Engineer: The target is a GatB/YqeY domain-containing protein from the Microgenomates group: MLIEKVRTDLYQATKARDLPRVRALRMLISSLEYLEKRGSQVTTEDEMAAVKLEIKKRKEAIEAFGQVGEQERVKDEEDEMKVLMEYMPEQVGEDEVRKVVKEVVGEAGEGVNKGMVIGKVIGKIGKEKVDGNLVARIVNELVK

The starting nanobody, numbered sequentially, is: EVQLVESGGGLVQAGGSLRLSCVASGISTGLYYVAWYRQPPGNERDWVATITLVRIKYADSVKGRFTVSRDNAKNTLYLQMNSLEPEDTATYYCWDYFNEIWGQGTLVTVSS

In silico complex, binder last:
Amino acid sequence: MLIEKVRTDLYQATKARDLPRVRALRMLISSLEYLEKRGSQVTTEDEMAAVKLEIKKRKEAIEAFGQVGEQERVKDEEDEMKVLMEYMPEQVGEDEVRKVVKEVVGEAGEGVNKGMVIGKVIGKIGKEKVDGNLVARIVNELVK
Amino acid sequence: EVQLVESGGGLVQAGGSLRLSCVASGISTGLYYVAWYRQPPGNERDWVATITLVRIKYADSVKGRFTVSRDNAKNTLYLQMNSLEPEDTATYYCWDYFNEIWGQGTLVTVSS
Repeated sequence: MLIEKVRTDLYQATKARDLPRVRALRMLISSLEYLEKRGSQVTTEDEMAAVKLEIKKRKEAIEAFGQVGEQERVKDEEDEMKVLMEYMPEQVGEDEVRKVVKEVVGEAGEGVNKGMVIGKVIGKIGKEKVDGNLVARIVNELVK
Repeated sequence: EVQLVESGGGLVQAGGSLRLSCVASGISTGLYYVAWYRQPPGNERDWVATITLVRIKYADSVKGRFTVSRDNAKNTLYLQMNSLEPEDTATYYCWDYFNEIWGQGTLVTVSS
């Protein structure tokens, strides 16, 4: 899923001659392709970890080049890091959780199990974007 | 060692304003993905706002009232809170995604 978005974005960046974007996305797609070739199912958590790792590499390079006064290389790394930051997960708060809980309950109808609602809500939002205890509290409030 | 220290909390009347600060120390790479959370009394931490290198995003409940900003020269994250409501009463925390660290929190109490 993420790899297909990155492939599309790399194609567009290449056509636009956006060199920092091309360099950053080539590195990210290499990491994502490695995950696919391991032979196990690639989860959303695996994909986000790959994005985070690529960003950490840029942060470390920025620090190293900065210490030795290589300002042009620092700028190149910062430009690449900004591209990668576009793929980071977004955080979700109580407002969005309430909306998704109401949606899930409406779809499930009567007699819905609270645990099933919690699981579906976390699945829709993404485990890495929301606190499960927050979801559980809101489900308890909205489901009789 | 990396530390985040919030300040600027206090007691304010409804409709008032406060500006919170979060000062980072021991950071070698800057504040690239940082957020404000709040914990109302008796409840879980809830996301308020995020600022990254490329985007700023707010929870729906604070849009138009709160503004997050960052001063990388001072390694400081700010949260300007306007039009405060009693429901905004909480301990406010800053959080750094890449260092996986929370501040100690600063209490904001909004009286009616």

Analyst: All structures and changes in binding here are computed, and none is confirmed by measurement.

Engineer: Does the CDR3 mutation Y97->E disrupt association with the target?

Analyst: Yes, predicted association is severely disrupted. Y97 lies against the target's K52 and M88, and the variant has no reliable docked structure. Glutamate could pair with lysine, but probably cannot replace the ring's nonpolar surface.

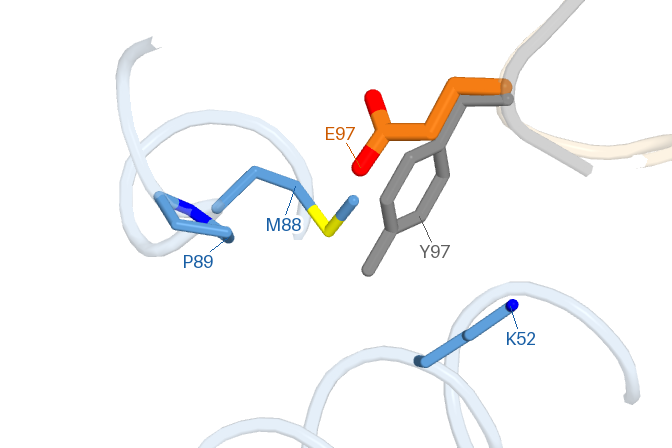
Y97->E overlaid on the earlier pose near K52, M88 and P89, with the old side chain gray, the new orange and target residues blue. In every panel, a dashed line is a polar contact in that particular model; the text follows the consensus of the predictions, so the two can differ.

Engineer: Do V54->M in CDR2, Y97->E and E100->Q together compromise recognition?

Analyst: Yes, predicted recognition suffers badly, with no dependable pose. V54 touches the target's K82, M85 and E86, while E100 forms a salt bridge with its K52 that neutral glutamine cannot make. Since Y97->E is so damaging alone, the other mutations cannot be judged.

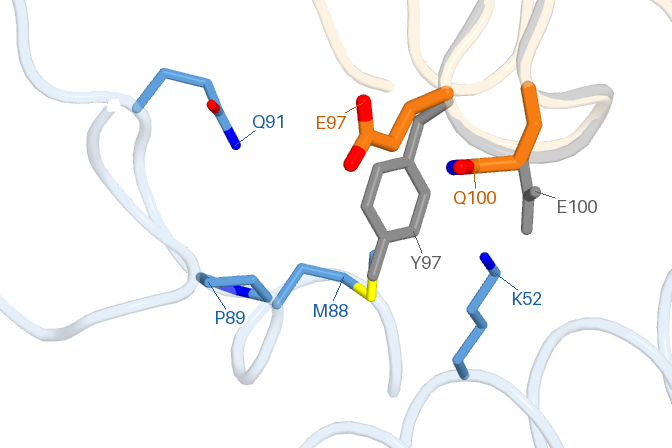
Y97->E and E100->Q overlaid on the earlier pose near the target's K52, M88 and Q91.

Engineer: Does S28->D in CDR1 make a better or a worse binder?

Analyst: A worse one, by prediction. Serine hydrogen-bonds to the target's E63. Aspartate makes a backbone hydrogen bond with the target's K59 instead, but brings negative charge near E63, so repulsion is a likely cost. The binder's Y33 and T52 also lose contact with the target's M85.

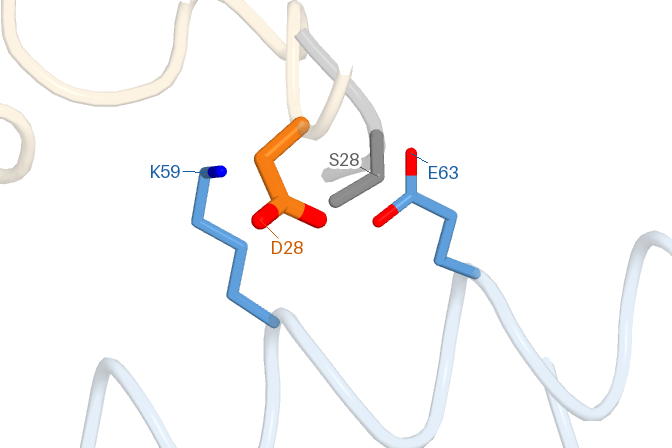
S28->D beside the target's K59 and E63, with the old binder overlaid on the new pose.

Engineer: Does A59->G in CDR2 leave binding unchanged?

Analyst: Yes, predicted binding is about the same. Either residue only grazes the target's D95, so the methyl group seems to matter little. The binder's R55 loses its hydrogen bond to the backbone of the target's E86, without evident cost. The starting design remains the current lead.

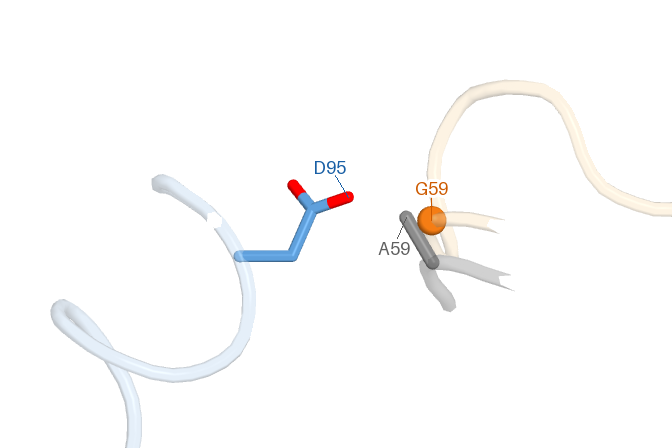
A59->G beside the target's D95.

Engineer: Do T29->V and F98->G disrupt association?

Analyst: Yes, drastically in the prediction, which finds no convincing complex. T29 rests on the target's K59 and E63, and F98 in CDR3 spans its K52, I55, K56, K59, M85 and M88. Glycine leaves no side chain to cover that patch, a plausible cause, though valine's lack of a hydroxyl could contribute.

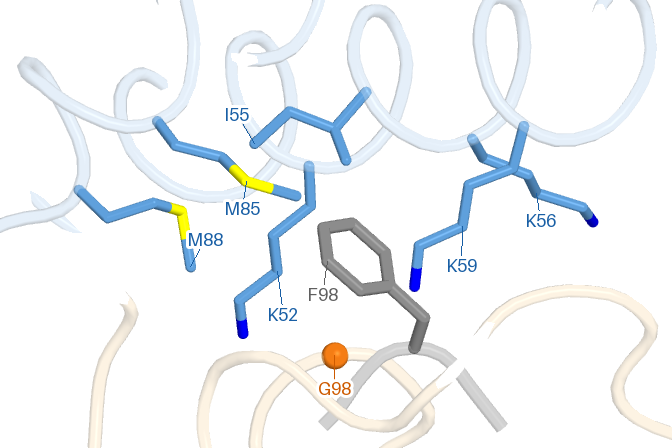
F98->G among the target's K52, I55, K56, K59, M85 and M88.

Engineer: Does V54->Y compromise recognition?

Analyst: Yes, predicted recognition falls sharply, and the binder's placement becomes uncertain. Valine sits against K82, M85 and E86 on a target helix, where a large aromatic ring may not fit.

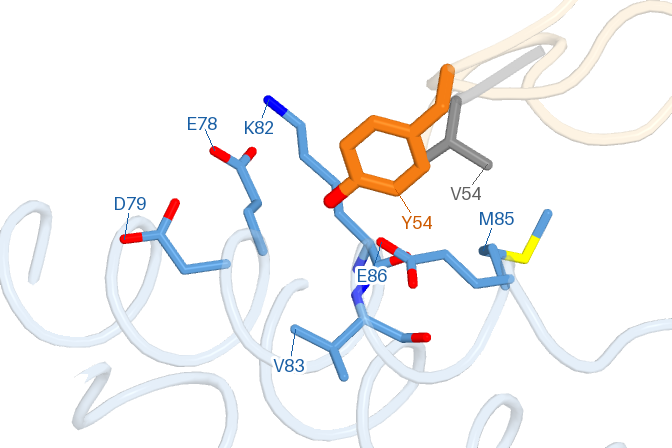
V54->Y overlaid on the earlier pose near the target's K82, M85 and E86.

Engineer: Is the binder better or worse with Y97->M and F98->Y?

Analyst: Much worse, as modelled, with no trustworthy pose. Both original rings contact the target's K52 and M88. Methionine replaces one with a flexible chain, while tyrosine adds a hydroxyl to the other, which lies against the target's nonpolar I55. Either could be responsible.

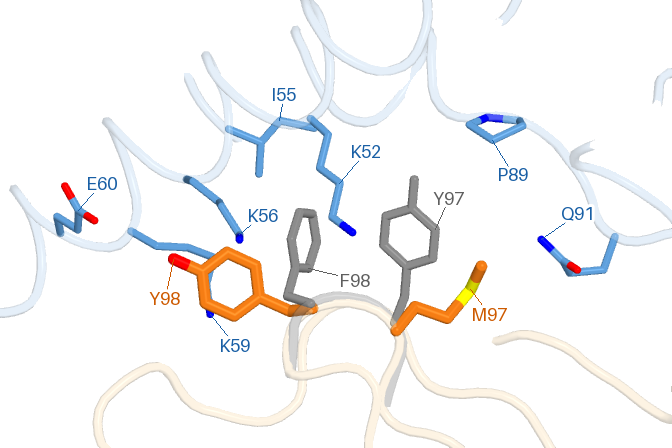
Y97->M and F98->Y overlaid on the earlier pose near the target's K52, I55, K56 and K59.

Engineer: Do A59->D, Y97->E and F98->W leave binding unchanged?

Analyst: No, predicted binding drops steeply, and no reliable complex emerges. Aspartate might repel the target's D95, and tryptophan might crowd the patch around its I55, but Y97->E could account for the whole loss.

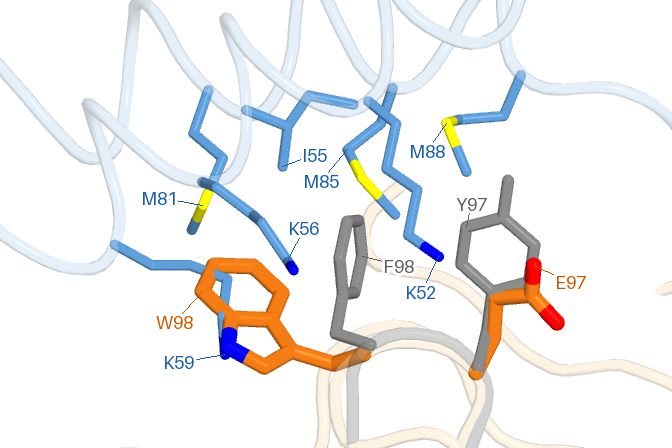
Y97->E and F98->W overlaid on the earlier pose near the target's K52, I55 and M88.

Engineer: Do Y32->F, Y33->N and E100->D disrupt association?

Analyst: Yes, predicted association is heavily disrupted, leaving the pose unresolved. In CDR1, Y32 lies on the target's K59 and M81. Y33 covers its M85 and M88 and hydrogen-bonds to Q91 and the P89 backbone. The mutations remove a hydroxyl, put a polar amide beside methionines and shorten a salt-bridging acid, and their effects cannot be separated.

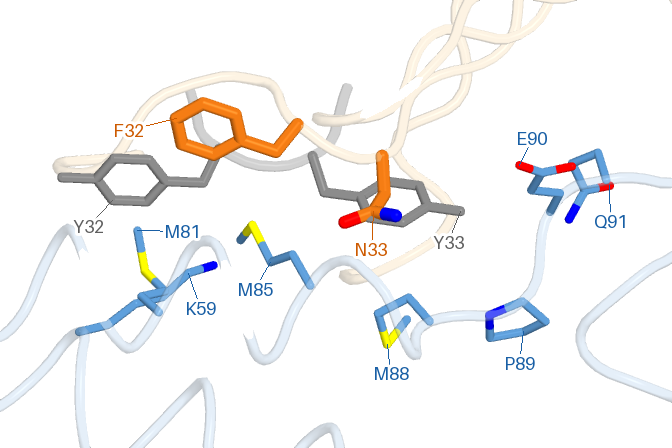
Y32->F and Y33->N near the target's K59, M81, M85, M88 and Q91.

Engineer: Does Y97->W compromise recognition?

Analyst: Yes, predicted recognition is weaker. Tryptophan keeps the target's K52 and M88 and reaches I55. However, the binder's Y37 loses its hydrogen bond to the target's Q91, and Y33 comes off M85. The bigger ring may shift how the whole binder sits.

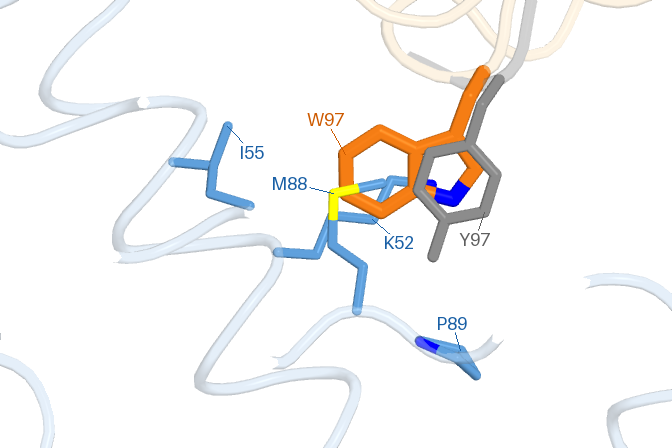
Y97->W beside the target's K52, I55, M88 and P89.

Engineer: Does V54->I give a better or a worse binder?

Analyst: A better binder is predicted, and it becomes the current lead. Isoleucine touches the same target residues, K82, M85 and E86, though the binder's R55 gives up its bond to the E86 backbone. One extra carbon probably fills the space more snugly, without tyrosine's bulk.

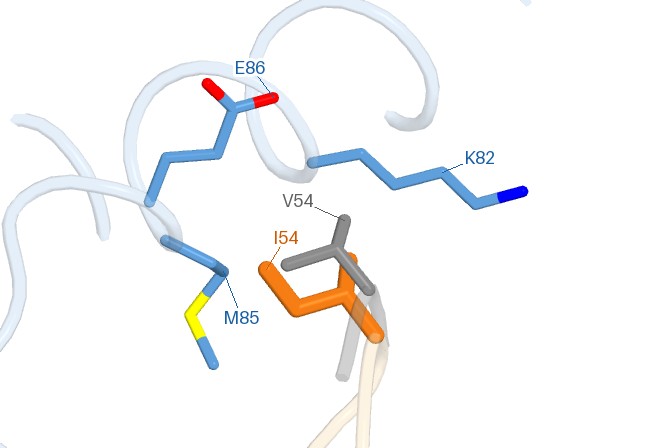
V54->I against the target's K82, M85 and E86.

Engineer: On that design, do T52->N and L53->M in CDR2 leave binding unchanged?

Analyst: No, predicted binding goes down, so neither is kept. Asparagine touches the target's M85 as threonine does, and methionine extends leucine's contacts from M81 and K82 to E78 and M85. Elsewhere, the binder's D60 loses a backbone hydrogen bond to the target's D95, and F98 leaves K56. The local contacts don't explain the decline.

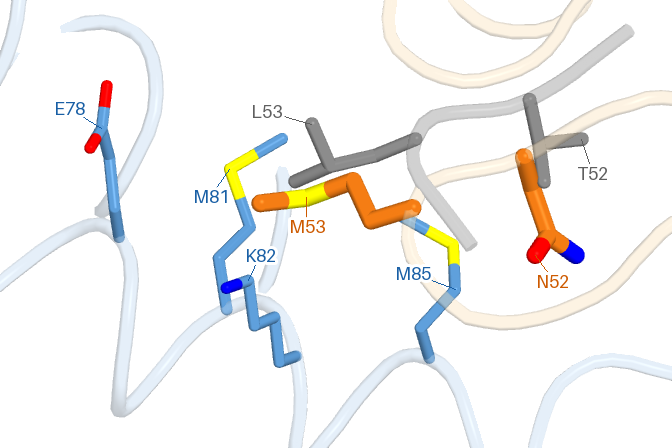
T52->N and L53->M near the target's E78, M81, K82 and M85.

Engineer: Do L53->M, F98->L and E100->D disrupt association?

Analyst: No, predicted association is promoted, and all three enter the current lead. M53 again spans the target's E78, M81, K82 and M85. L98 covers less than phenylalanine, retaining the target's I55 and making a backbone hydrogen bond with K56. The shorter D100 loses the salt bridge to the target's K52, while the binder's W95 gains contact with Q91. No single mutation can take the credit, but neither that ring nor that bridge appears essential.

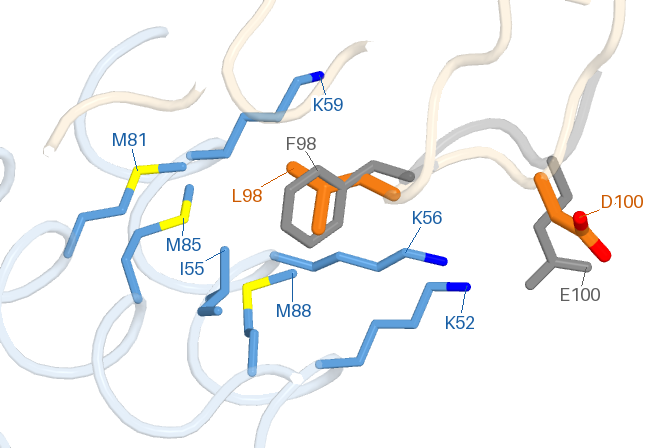
F98->L and E100->D near the target's K52, I55 and K56.

Engineer: Do Y33->A and N99->T, added next, compromise recognition?

Analyst: No, predicted recognition improves, and the current lead takes both. A33 still touches the target's M88 but gives up tyrosine's hydrogen bonds to P89 and Q91. The binder's T52 now meets M88, and L98 rests against K56, so removing the ring may let the loops settle closer. Position 99 has no lasting target contact either way, though an indirect effect remains possible.

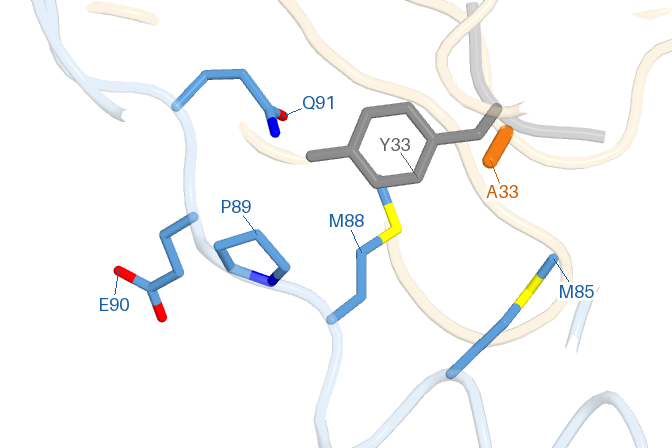
Y33->A near the target's M85, M88, P89 and Q91.

Engineer: Is the binder better or worse with S28->D, Y32->A and L98->H?

Analyst: Far worse, in the prediction, with no credible docking. The mutations put an acid near the target's E63, remove the ring lying on its K59 and M81, and bring a polar group to I55. Each could hurt, and S28->D is already unfavorable alone.

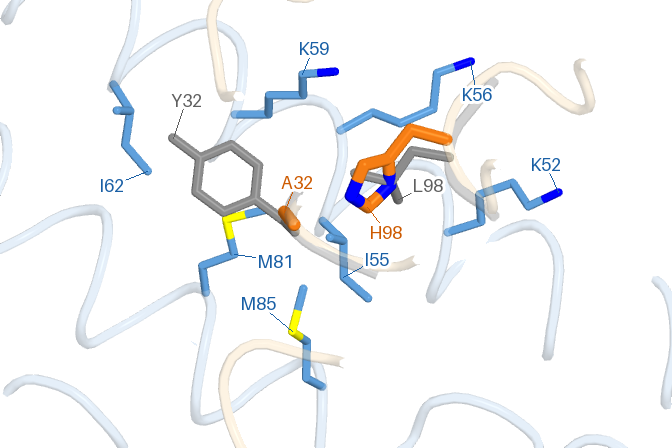
Y32->A and L98->H overlaid on the earlier pose near the target's I55, K56, K59 and M81.

Engineer: Do T52->I, M53->F and L98->I leave binding unchanged?

Analyst: No, predicted binding falls greatly, and the pose is unreliable. The original residues meet the target at M88, the E78 to M85 helix face, and I55 and K56, respectively. All the replacements are hydrophobic, so shape may be the problem, though the position at fault is unclear.

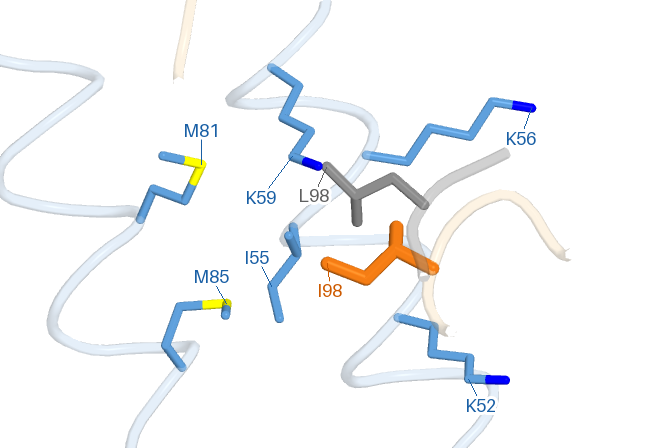
L98->I near the target's I55 and K56.

Engineer: Does L98->H alone disrupt association?

Analyst: Yes, predicted association is badly disrupted, with no well-defined complex. Leucine lies against the target's I55 and K56. Since phenylalanine is also accommodated here, histidine's polarity is a likelier problem than its ring. This mutation could by itself explain the loss in its earlier combination.

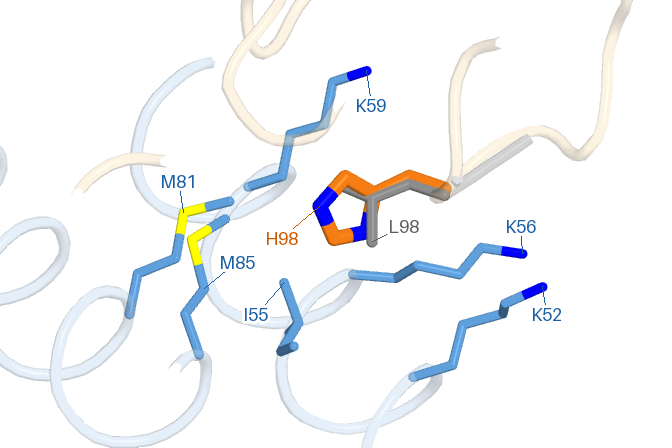
L98->H overlaid on the earlier pose near the target's I55 and K56.

Engineer: Does T52->K compromise recognition?

Analyst: Yes, predicted recognition is much poorer. Threonine rests on the target's M88, whereas lysine hydrogen-bonds to the backbones of M85 and M88 and forms a salt bridge with E90. Meanwhile, the binder's A33 trades M88 for M85, and I54 comes off M85 and E86. The new polar bonds apparently fail to repay the disturbed packing.

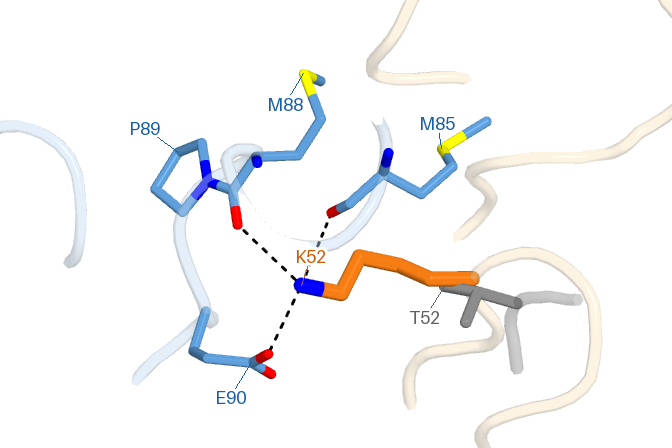
T52->K near the target's M85, M88, P89 and E90.

Engineer: Which design is best overall?

Analyst: The one carrying Y33->A, L53->M, V54->I, F98->L, N99->T and E100->D. It is predicted to bind far better than the start, with a confidently modelled interface: EVQLVESGGGLVQAGGSLRLSCVASGISTGLYAVAWYRQPPGNERDWVATITMIRIKYADSVKGRFTVSRDNAKNTLYLQMNSLEPEDTATYYCWDYLTDIWGQGTLVTVSS

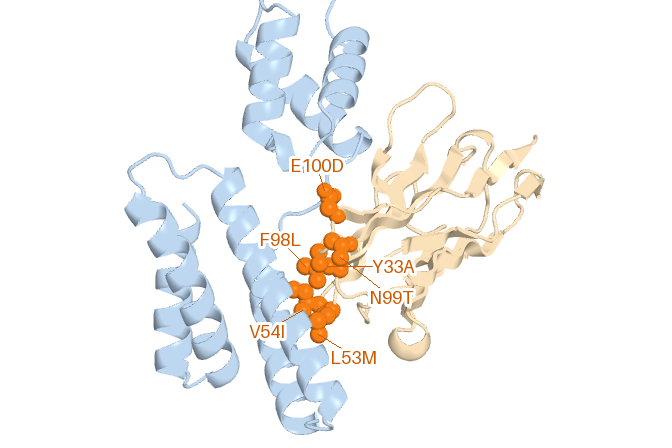
The final complex, with the target pale blue, the binder pale orange and side chains that differ from the start as orange spheres.

Engineer: What does this target want from a binder?

Analyst: The predictions favor well-fitted nonpolar contact with its I55, M81, M85 and M88 and the neighboring lysines. On the binder, that means tyrosine at 97 and isoleucine at 54, each supported by single mutations. Leucine at 98, methionine at 53 and alanine at 33 are favored within combinations, alongside the retained Y32 and a compact threonine at 52.

Around that core, the best model has the binder's S28 hydrogen-bonded to the target's E63, and R55 and K57 paired with its E90. In the framework, E44 pairs with the target's R137 and W47 covers its Q91 to G93. Of these binder positions, only 28 is tested.

The predictions disfavor acids at binder positions 28 and 97, oversized rings at 54 and 97, histidine at 98 and lysine at 52. They also suggest that an added contact is of little use if it unsettles the surrounding packing.